# Substitutions in a nanobody against a DUF2492 family protein

The target was a DUF2492 family protein from Bacteroidota: MQQITKGMNNIKHIHEVIFLIEKNNEQWTPEELIEAIGNTWGADVHFGACSGNAFPKENALNFLIDRQKVVLSEEAKVALHPSMQICGGHEGF

The starting nanobody, numbered sequentially rather than by an antibody scheme, was: QWQLVESGGGLVQAGGSLRLSCTASGFTVSDFIMGWYRQTAGNEREWVAAIYRGGNTNYADSVKGRFTISRDNAKNTVYLQMNSLKPEDTAVYYCAAIRLPGRSSPGYRRYWGQGTPVTVSS

The predicted pose of the binder on its target:
């Protein structure tokens, strides 16, 4: 089956989520972030990174935490990791 | 011209307290993620605390419960209240304004102050 859904055509770079978090002043809980991602790019949005396969928005937060791009603040909000590094020289960044 | 000037460092006995100040000129602290970092000789600067533009805060595990970052927008100043100090907290402390990377510029940049030394004696 080669049906391309909106989600498979709706792929953004994962660092767009980092920019969304910062633009909103790091005020979202994890649940609010997932909702905001859906409101911004559609419920079927998928994300790609410098490597690896695209993944749905529900996996975005854990991906970013695992890569030390974001952290939960003392207020339980999703925030940028202060030691964050972004892939150097890659096109999507 | 952009400037960050740290003050309030010094010598203190273990268990004591210090309050560091970081006053900015040339830019507004509330427009940036502001952080405190520390450095011992021969090591890279270690992140300590951050205050985000929206006022949320975060801390390195080694200082949670002992250190508090705060911001006074009227004075364009960020503070680090350091309580229950330990000899391991001995370092030069730096304030930083954190700028996110652009799409054509990898990584992020930190704009540093000159540092204020803190020595915690046992």
């Amino acid at each position: 089956m080669q049906q391309i859904t909106k989600g498979m055509n709706n792929i953004k770079h994962i660092h767009e989520v980092i920019f969304l978090i910062e633009k909103n002043n790091e005020q979202w809980t994890p649940e609010e972030l997932i909702e905001a991602i859906g409101n911004t790019w559609g419920a079927d949005v998928h994300f790609g990174a410098c490597s690896g396969n695209a993944f749905p928005k529900e996996n975005a937060l854990n991906f970013l935490i695992d890569r030390q791009k974001v952290v939960l603040s003392e207020e339980a909000k999703v925030a940028l990791h202060p030691s964050m590094q972004i892939c150097g020289g890659h096109e999507g960044f | 011209q952009w400037q960050l000037v740290e003050s309030g460092g010094g010598l203190v006995q273990a268990g004591g307290s210090l309050r560091l100040s970081c006053t900015a000129s040339g830019f507004t602290v509330s427009d940036f993620i502001m952080g405190w970092y520390r450095q011992t000789a021969g090591n890279e600067r270690e992140w300590v605390a951050a205050i985000y533009r929206g006022g949320n805060t975060n801390y390195a595990d080694s200082v949670k419960g002992r250190f508090t970052i705060s911001r006074d927008n009227a004075k364009n100043t960020v503070y680090l209240q350091m309580n229950s100090l330990k000899p391991e907290d001995t370092a030069v402390y730096y304030c930083a304004a954190i700028r996110l990377p652009g799409r054509s510029s990898p990584g992020y940049r930190r704009y540093w102050g000159q540092g204020t030394p803190v020595t915690v004696s046992s």

Every structure and outcome here was predicted, and none was measured.

## Step 1: N56→S

N56, in the binder's CDR2 loop, hydrogen-bonded to the backbone of target E26 and lay against E75 and K77. In the prediction, N56→S seemed to diminish affinity sharply.

The variant could not be placed reliably on the target, so its contacts were unknown. Serine is polar like asparagine but smaller, and it may have filled too little of the space between these target residues. The starting design remained the incumbent, the best design so far.

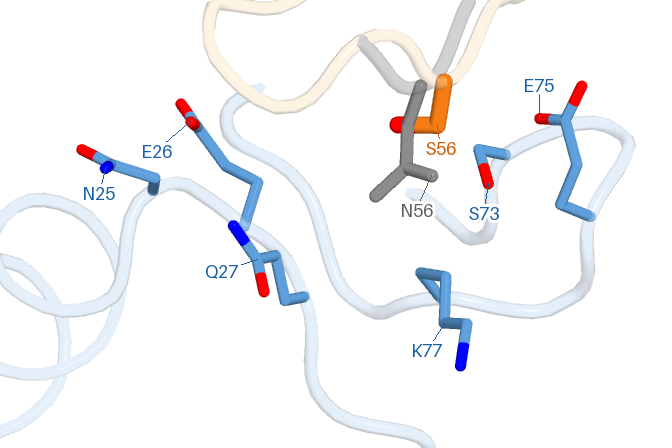
N56→S is shown with the old side chain in gray, the new one in orange, and target residues including E26, E75 and K77 in blue. Only one of the repeated predictions is pictured each time, with dashes for its possible hydrogen bonds; the discussion ignores those that don't recur across predictions.

## Step 2: R53→L and N56→S

This step combined N56→S with a second CDR2 substitution, R53→L. Binder R53 formed a salt bridge with target E22 and hydrogen-bonded to the E22 backbone and to N25. Predicted binding strength for the double variant seemed far lower than for the incumbent.

No dependable arrangement of the complex emerged. Since N56→S had been damaging alone, the result said little about leucine. Neither substitution was kept.

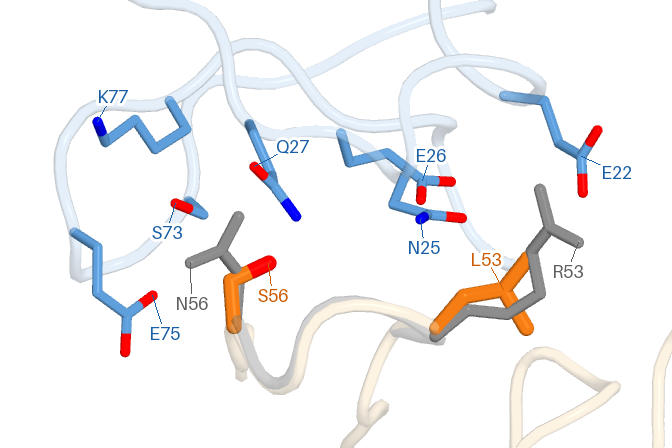
R53→L and N56→S are overlaid on the earlier design's pose, near target E22, N25, E26 and E75.

## Step 3: R53→L

Here R53→L stood alone, replacing the binder's partner for target E22 and N25. Basically, it pushed predicted binding steeply downward.

The binder's position was again uncertain, but chemistry suggested a reason: leucine has no charge, and its side chain cannot donate hydrogen bonds, so it probably suited this acidic, polar patch poorly. The incumbent kept R53.

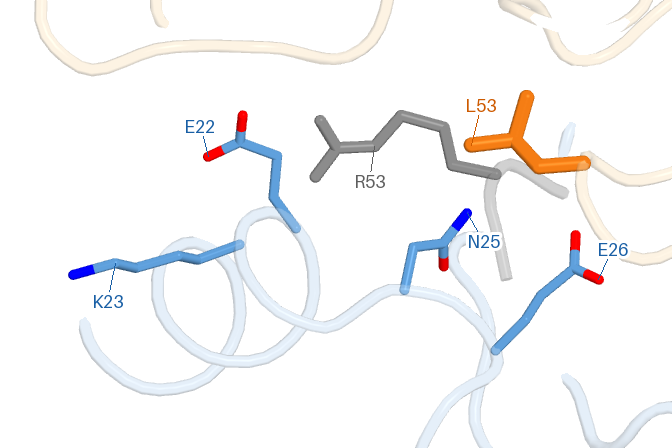
R53→L is shown beside target E22, K23, N25 and E26.

## Step 4: Y59→I and Y108→L

Two binder tyrosines became aliphatic residues. Y59 in CDR2 had rested against target E74, while Y108 in CDR3 had hydrogen-bonded to the backbone of target P82 and touched M84 and Q85. Modeling suggested that, upon Y59→I and Y108→L, the binder gained affinity for the target.

I59 hydrogen-bonded through its backbone to target E74, and L108 packed against target P82 and M84. Elsewhere, binder L100 gained contact with target I18 and F19, although binder T57 lost a hydrogen bond to target E75 and binder P101 lost contact with target I86. Leucine may have suited the nonpolar proline and methionine surface, but neither substitution could be credited separately. Both were carried forward in the new incumbent.

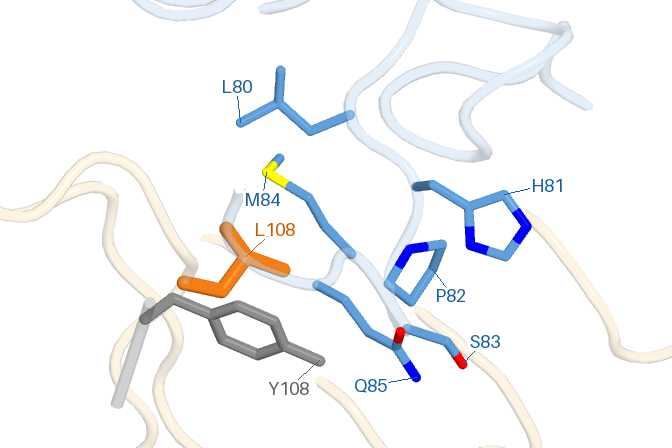
Y108→L is shown with target residues L80 through Q85.

## Step 5: Y52→L

Binder Y52, in CDR2, lay against target E26 and A79 and hydrogen-bonded to the backbone of L80. Note that Y52→L was expected to weaken the complex severely.

The model found no convincing placement for this variant. Leucine lacks both the broad ring and the hydroxyl of tyrosine, so lost packing, a lost hydrogen bond or both could have been responsible. Y52 stayed.

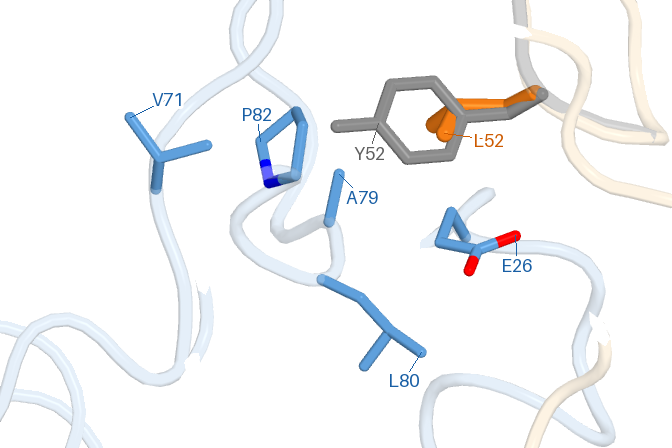
Y52→L is overlaid on the earlier design's pose, near target E26, A79 and L80.

## Step 6: R53→L

R53→L was now made in the incumbent carrying I59 and L108, where the arginine formed a salt bridge with target E22 and both touched and hydrogen-bonded to N25. The substitution greatly weakened predicted binding.

The complex was too uncertain to inspect. The changes elsewhere had apparently not relieved the need for arginine's charge and hydrogen bonds, and the incumbent stood.

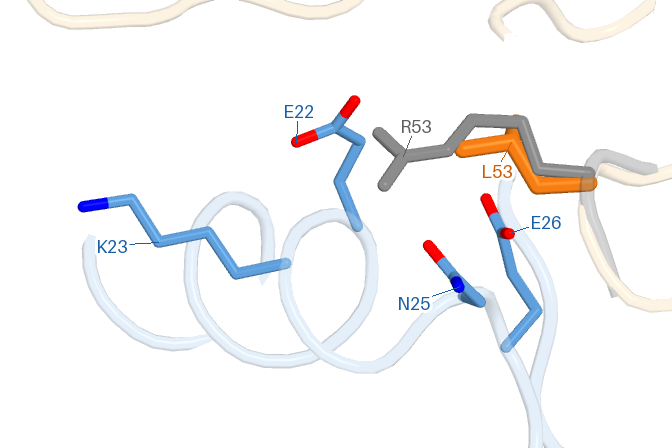
R53→L is superimposed on the earlier design's pose, beside target E22, N25 and E26.

## Step 7: N56→T

In the incumbent, binder N56 hydrogen-bonded to target Q27 and the E26 backbone, and leaned on E75. N56→T seemed to leave predicted affinity about intact.

T56 hydrogen-bonded to target S73 and E75 and packed against S73 and K77, while binder Y52 gained packing with target L80. The new contacts probably offset the old ones. Threonine has a methyl group that serine lacks, which may have helped it fill this site. With no clear gain, the incumbent kept N56.

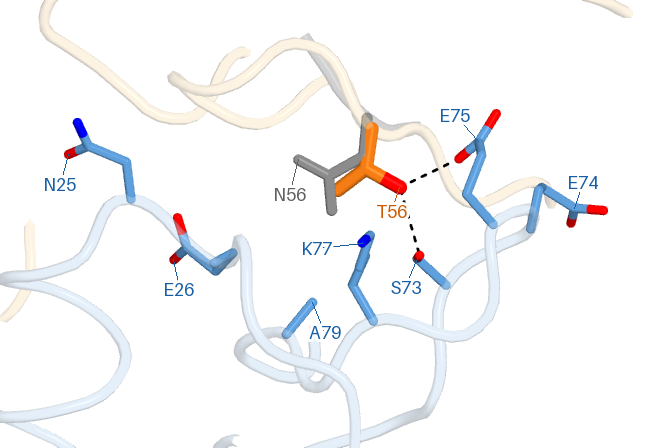
N56→T is shown among target E26, S73, E75 and K77.

## Step 8: N58→R and G102→T

Binder N58, in CDR2, only grazed target V71, E74 and P82, and binder G102, in CDR3, just brushed target F19. Computed binding strength for the variant with N58→R and G102→T seemed much lower than for the incumbent.

No trustworthy contacts could be read. Arginine might have crowded the interface, or threonine might have disfavored a loop shape open to glycine, but this step could not separate the two. Both were discarded.

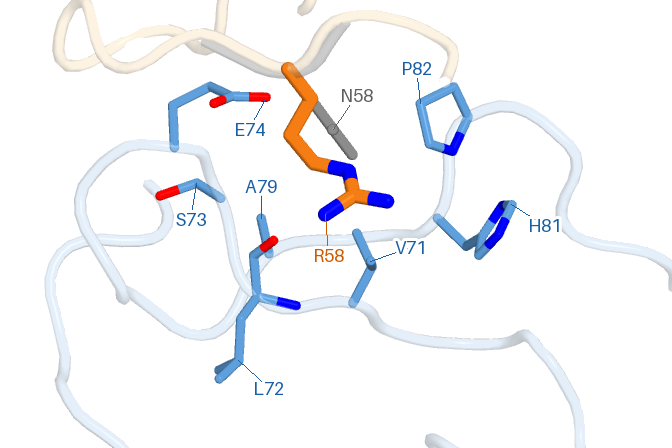
N58→R is overlaid on the earlier design's pose, near target V71, E74 and P82.

## Step 9: N56→D and N58→Q

Both substitutions fell in the binder's CDR2, where N56 engaged target E26, Q27 and E75, and N58 lightly touched target V71, E74 and P82. Basically, N56→D with N58→Q pushed modeled binding far downward.

The binding geometry was unresolved. Aspartate may have been repelled by target E26 and E75, and the longer glutamine may have fitted poorly, though neither effect was isolated. The incumbent was unchanged.

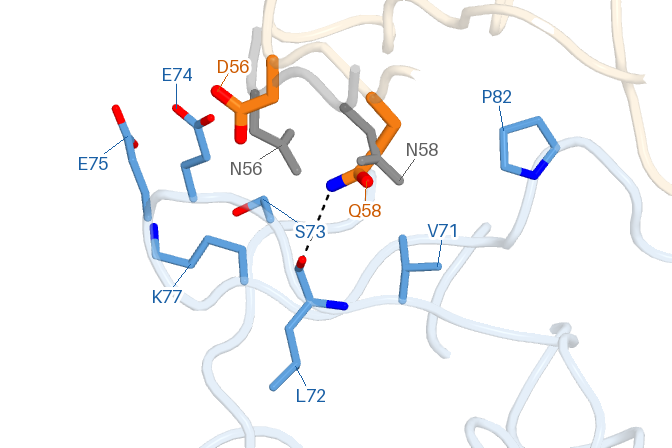
N56→D and N58→Q are shown with target V71, E74, E75, K77 and P82.

## Step 10: N58→D

N58→D changed the charge of this binder residue while roughly preserving its shape, at a position with only glancing contact to target V71, E74 and P82. Modeling suggested that, upon this substitution, the binder lost much of its affinity.

The variant had no reliable docked position. A negative charge near target E74 was a plausible cause, as was loss of the amide's hydrogen-bond donor. Sparse contacts had not meant that the position was free to vary, and N58 stayed.

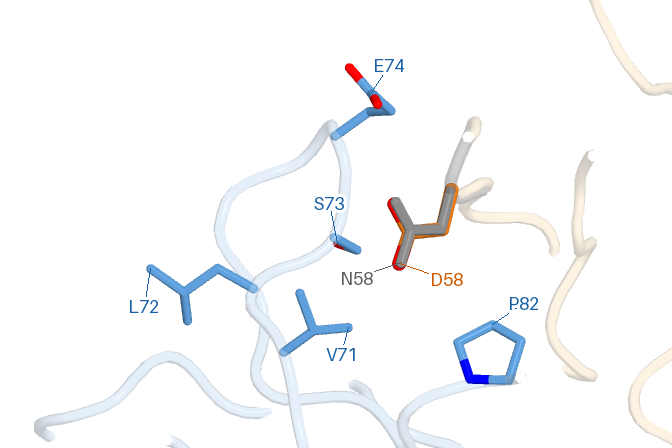
N58→D is superimposed on the earlier design's pose, beside target V71, L72, E74 and P82.

## Step 11: G54→N

Binder G54, in CDR2, made only faint contact with target N25 and Q27. G54→N was expected to strengthen the complex with the target.

N54 hydrogen-bonded to the backbone of target N25, while binder N56 lost its bond to the backbone of target E26. A small polar side chain probably reached a backbone group that glycine could not, and the trade appeared favorable. This variant became the incumbent.

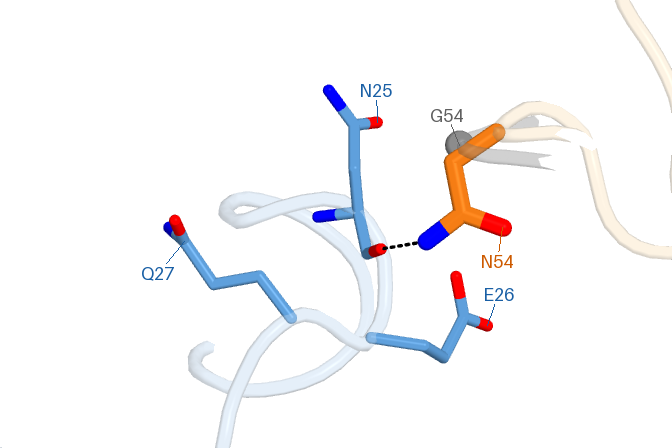
G54→N is shown beside target N25, E26 and Q27.

## Step 12: N56→S

N56→S was tried in the new incumbent, where binder N56 simply rested against target E75. The substitution weakened predicted binding.

S56 still touched target E75. Binder R53 gained packing with target N25, as did binder L108 with target L80, but binder I59 lost its backbone hydrogen bond and packing with target E74. The smaller side chain may have let CDR2 shift. The penalty was milder than in step 1, perhaps because N54 now helped hold the loop. N56 was retained.

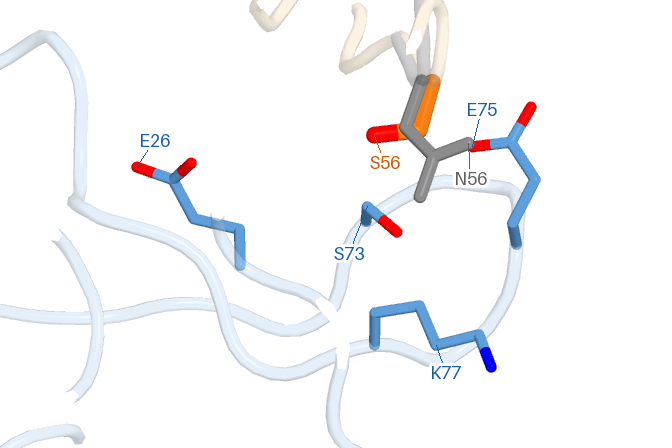
N56→S is shown with target E26, S73, E75 and K77.

## Step 13: R53→Y

By now binder R53 formed salt bridges with target E22 and E26 and hydrogen-bonded to N25 and the E22 backbone. R53→Y seemed to diminish computed affinity drastically.

No credible bound arrangement was found. Tyrosine is large and can donate a hydrogen bond, yet it fared poorly as leucine had, suggesting that arginine's positive charge or flexible reach mattered. The incumbent stood.

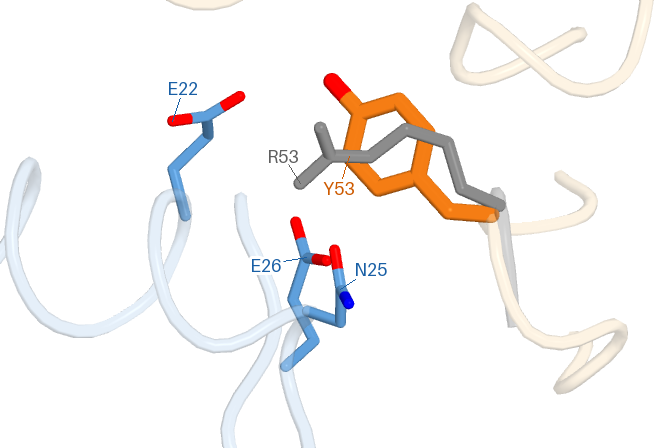
R53→Y is overlaid on the earlier design's pose, near target E22, N25 and E26.

## Step 14: N58→Y and R103→S

Binder N58 now touched target S73, while binder R103, in CDR3, formed a salt bridge with target E16 and lay against F19. Predicted binding strength for the variant with N58→Y and R103→S seemed far below that of the incumbent.

Its contacts could not be established. Tyrosine may have been too bulky, and serine could not have preserved the salt bridge, but their shares of the loss were unknown. Neither was carried forward.

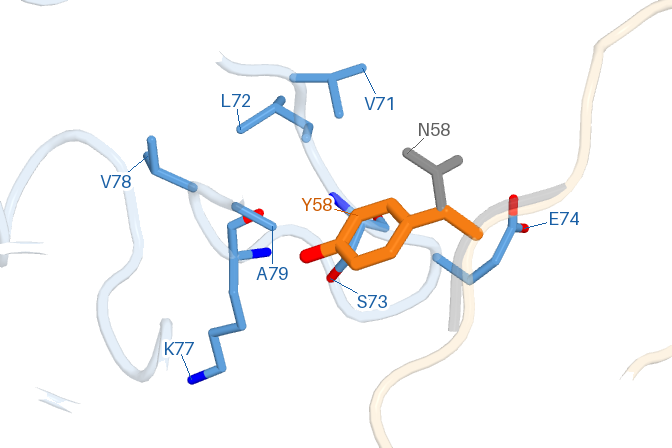
N58→Y is superimposed on the earlier design's pose, among target V71, L72, S73 and E74.

## Step 15: I98→W

Binder I98, in CDR3, had no consistent contact with the target. Basically, I98→W pushed predicted binding upward.

W98 packed against target L80, H81, P82 and M84, its large indole ring probably filling space that isoleucine had left open. Binder L100 and P101 gained contact with target I86, and binder N58 gained a hydrogen bond to the backbone of target L72. In exchange, binder Y52 lost packing with target E26, as did binder L108 with target P82. W98 joined the incumbent.

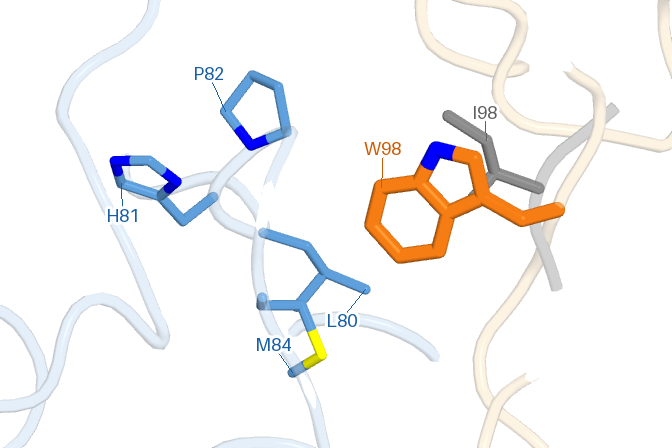
I98→W is shown with target L80, H81, P82 and M84.

## Step 16: L100→R and G107→I

In the binder's CDR3, L100 nestled among target I18, F19, E22, L80, M84 and I86, while G107 skimmed target I86, C87 and G88. Modeling suggested that, upon L100→R and G107→I, the binder lost a great deal of affinity.

The variant could not be positioned with any certainty. Burying a charge in a mostly hydrophobic pocket was probably costly despite nearby target E22, although replacing glycine with isoleucine could also have strained the loop. Both substitutions were dropped.

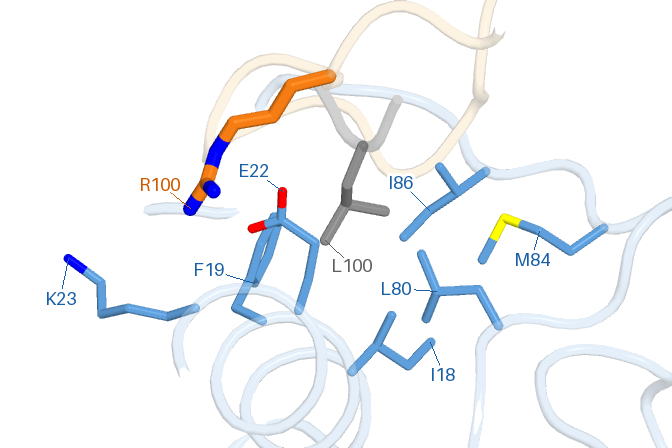
L100→R is overlaid on the earlier design's pose, among target I18, F19, E22, L80, M84 and I86.

## The final design

The best design carried G54→N, Y59→I, I98→W and Y108→L. Its interface was modeled with confidence, and it was predicted to bind far better than the starting nanobody.

Its sequence was: QWQLVESGGGLVQAGGSLRLSCTASGFTVSDFIMGWYRQTAGNEREWVAAIYRNGNTNIADSVKGRFTISRDNAKNTVYLQMNSLKPEDTAVYYCAAWRLPGRSSPGLRRYWGQGTPVTVSS

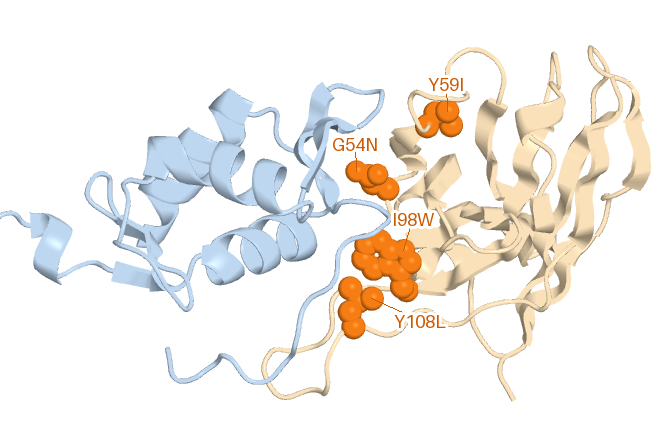
The final complex is shown with the target in pale blue, the binder in pale orange, and the side chains that differ from the start as orange spheres.

## What the predictions favored

In CDR3, the predictions favored hydrophobic side chains: a large aromatic at binder position 98 against target L80, H81, P82 and M84, and leucine at 100 between the target's I18 and F19 and its L80, M84 and I86. Binder L108 also covered target M84 and I86, although its benefit was seen only together with I59 in CDR2.

In CDR2, they favored precise polar contacts: tyrosine at 52 for the backbone of target L80, arginine at 53 for target E22 and N25, and asparagines at 54 and 58 for the backbones of target N25 and L72. Position 56 accepted asparagine or threonine.

Other contacts supported the final model without being tested individually. Binder K64 and R103 formed salt bridges with target E74 and E16, respectively, and the backbone of binder T57 bonded to target E74 and E75. Binder Y37, W47, A50 and R110 surrounded target P82.

The predictions argued against leucine at binder position 52, uncharged replacements at 53, serine at 56 and aspartate at 58. Larger residues at 58, aspartate at 56, arginine at 100, serine at 103 and branched replacements for G102 or G107 also looked risky, though each was tried only in a pair. Overall, the favored binder covered the target's hydrophobic patch, hydrogen-bonded to its exposed backbone and met its glutamates with positive charge.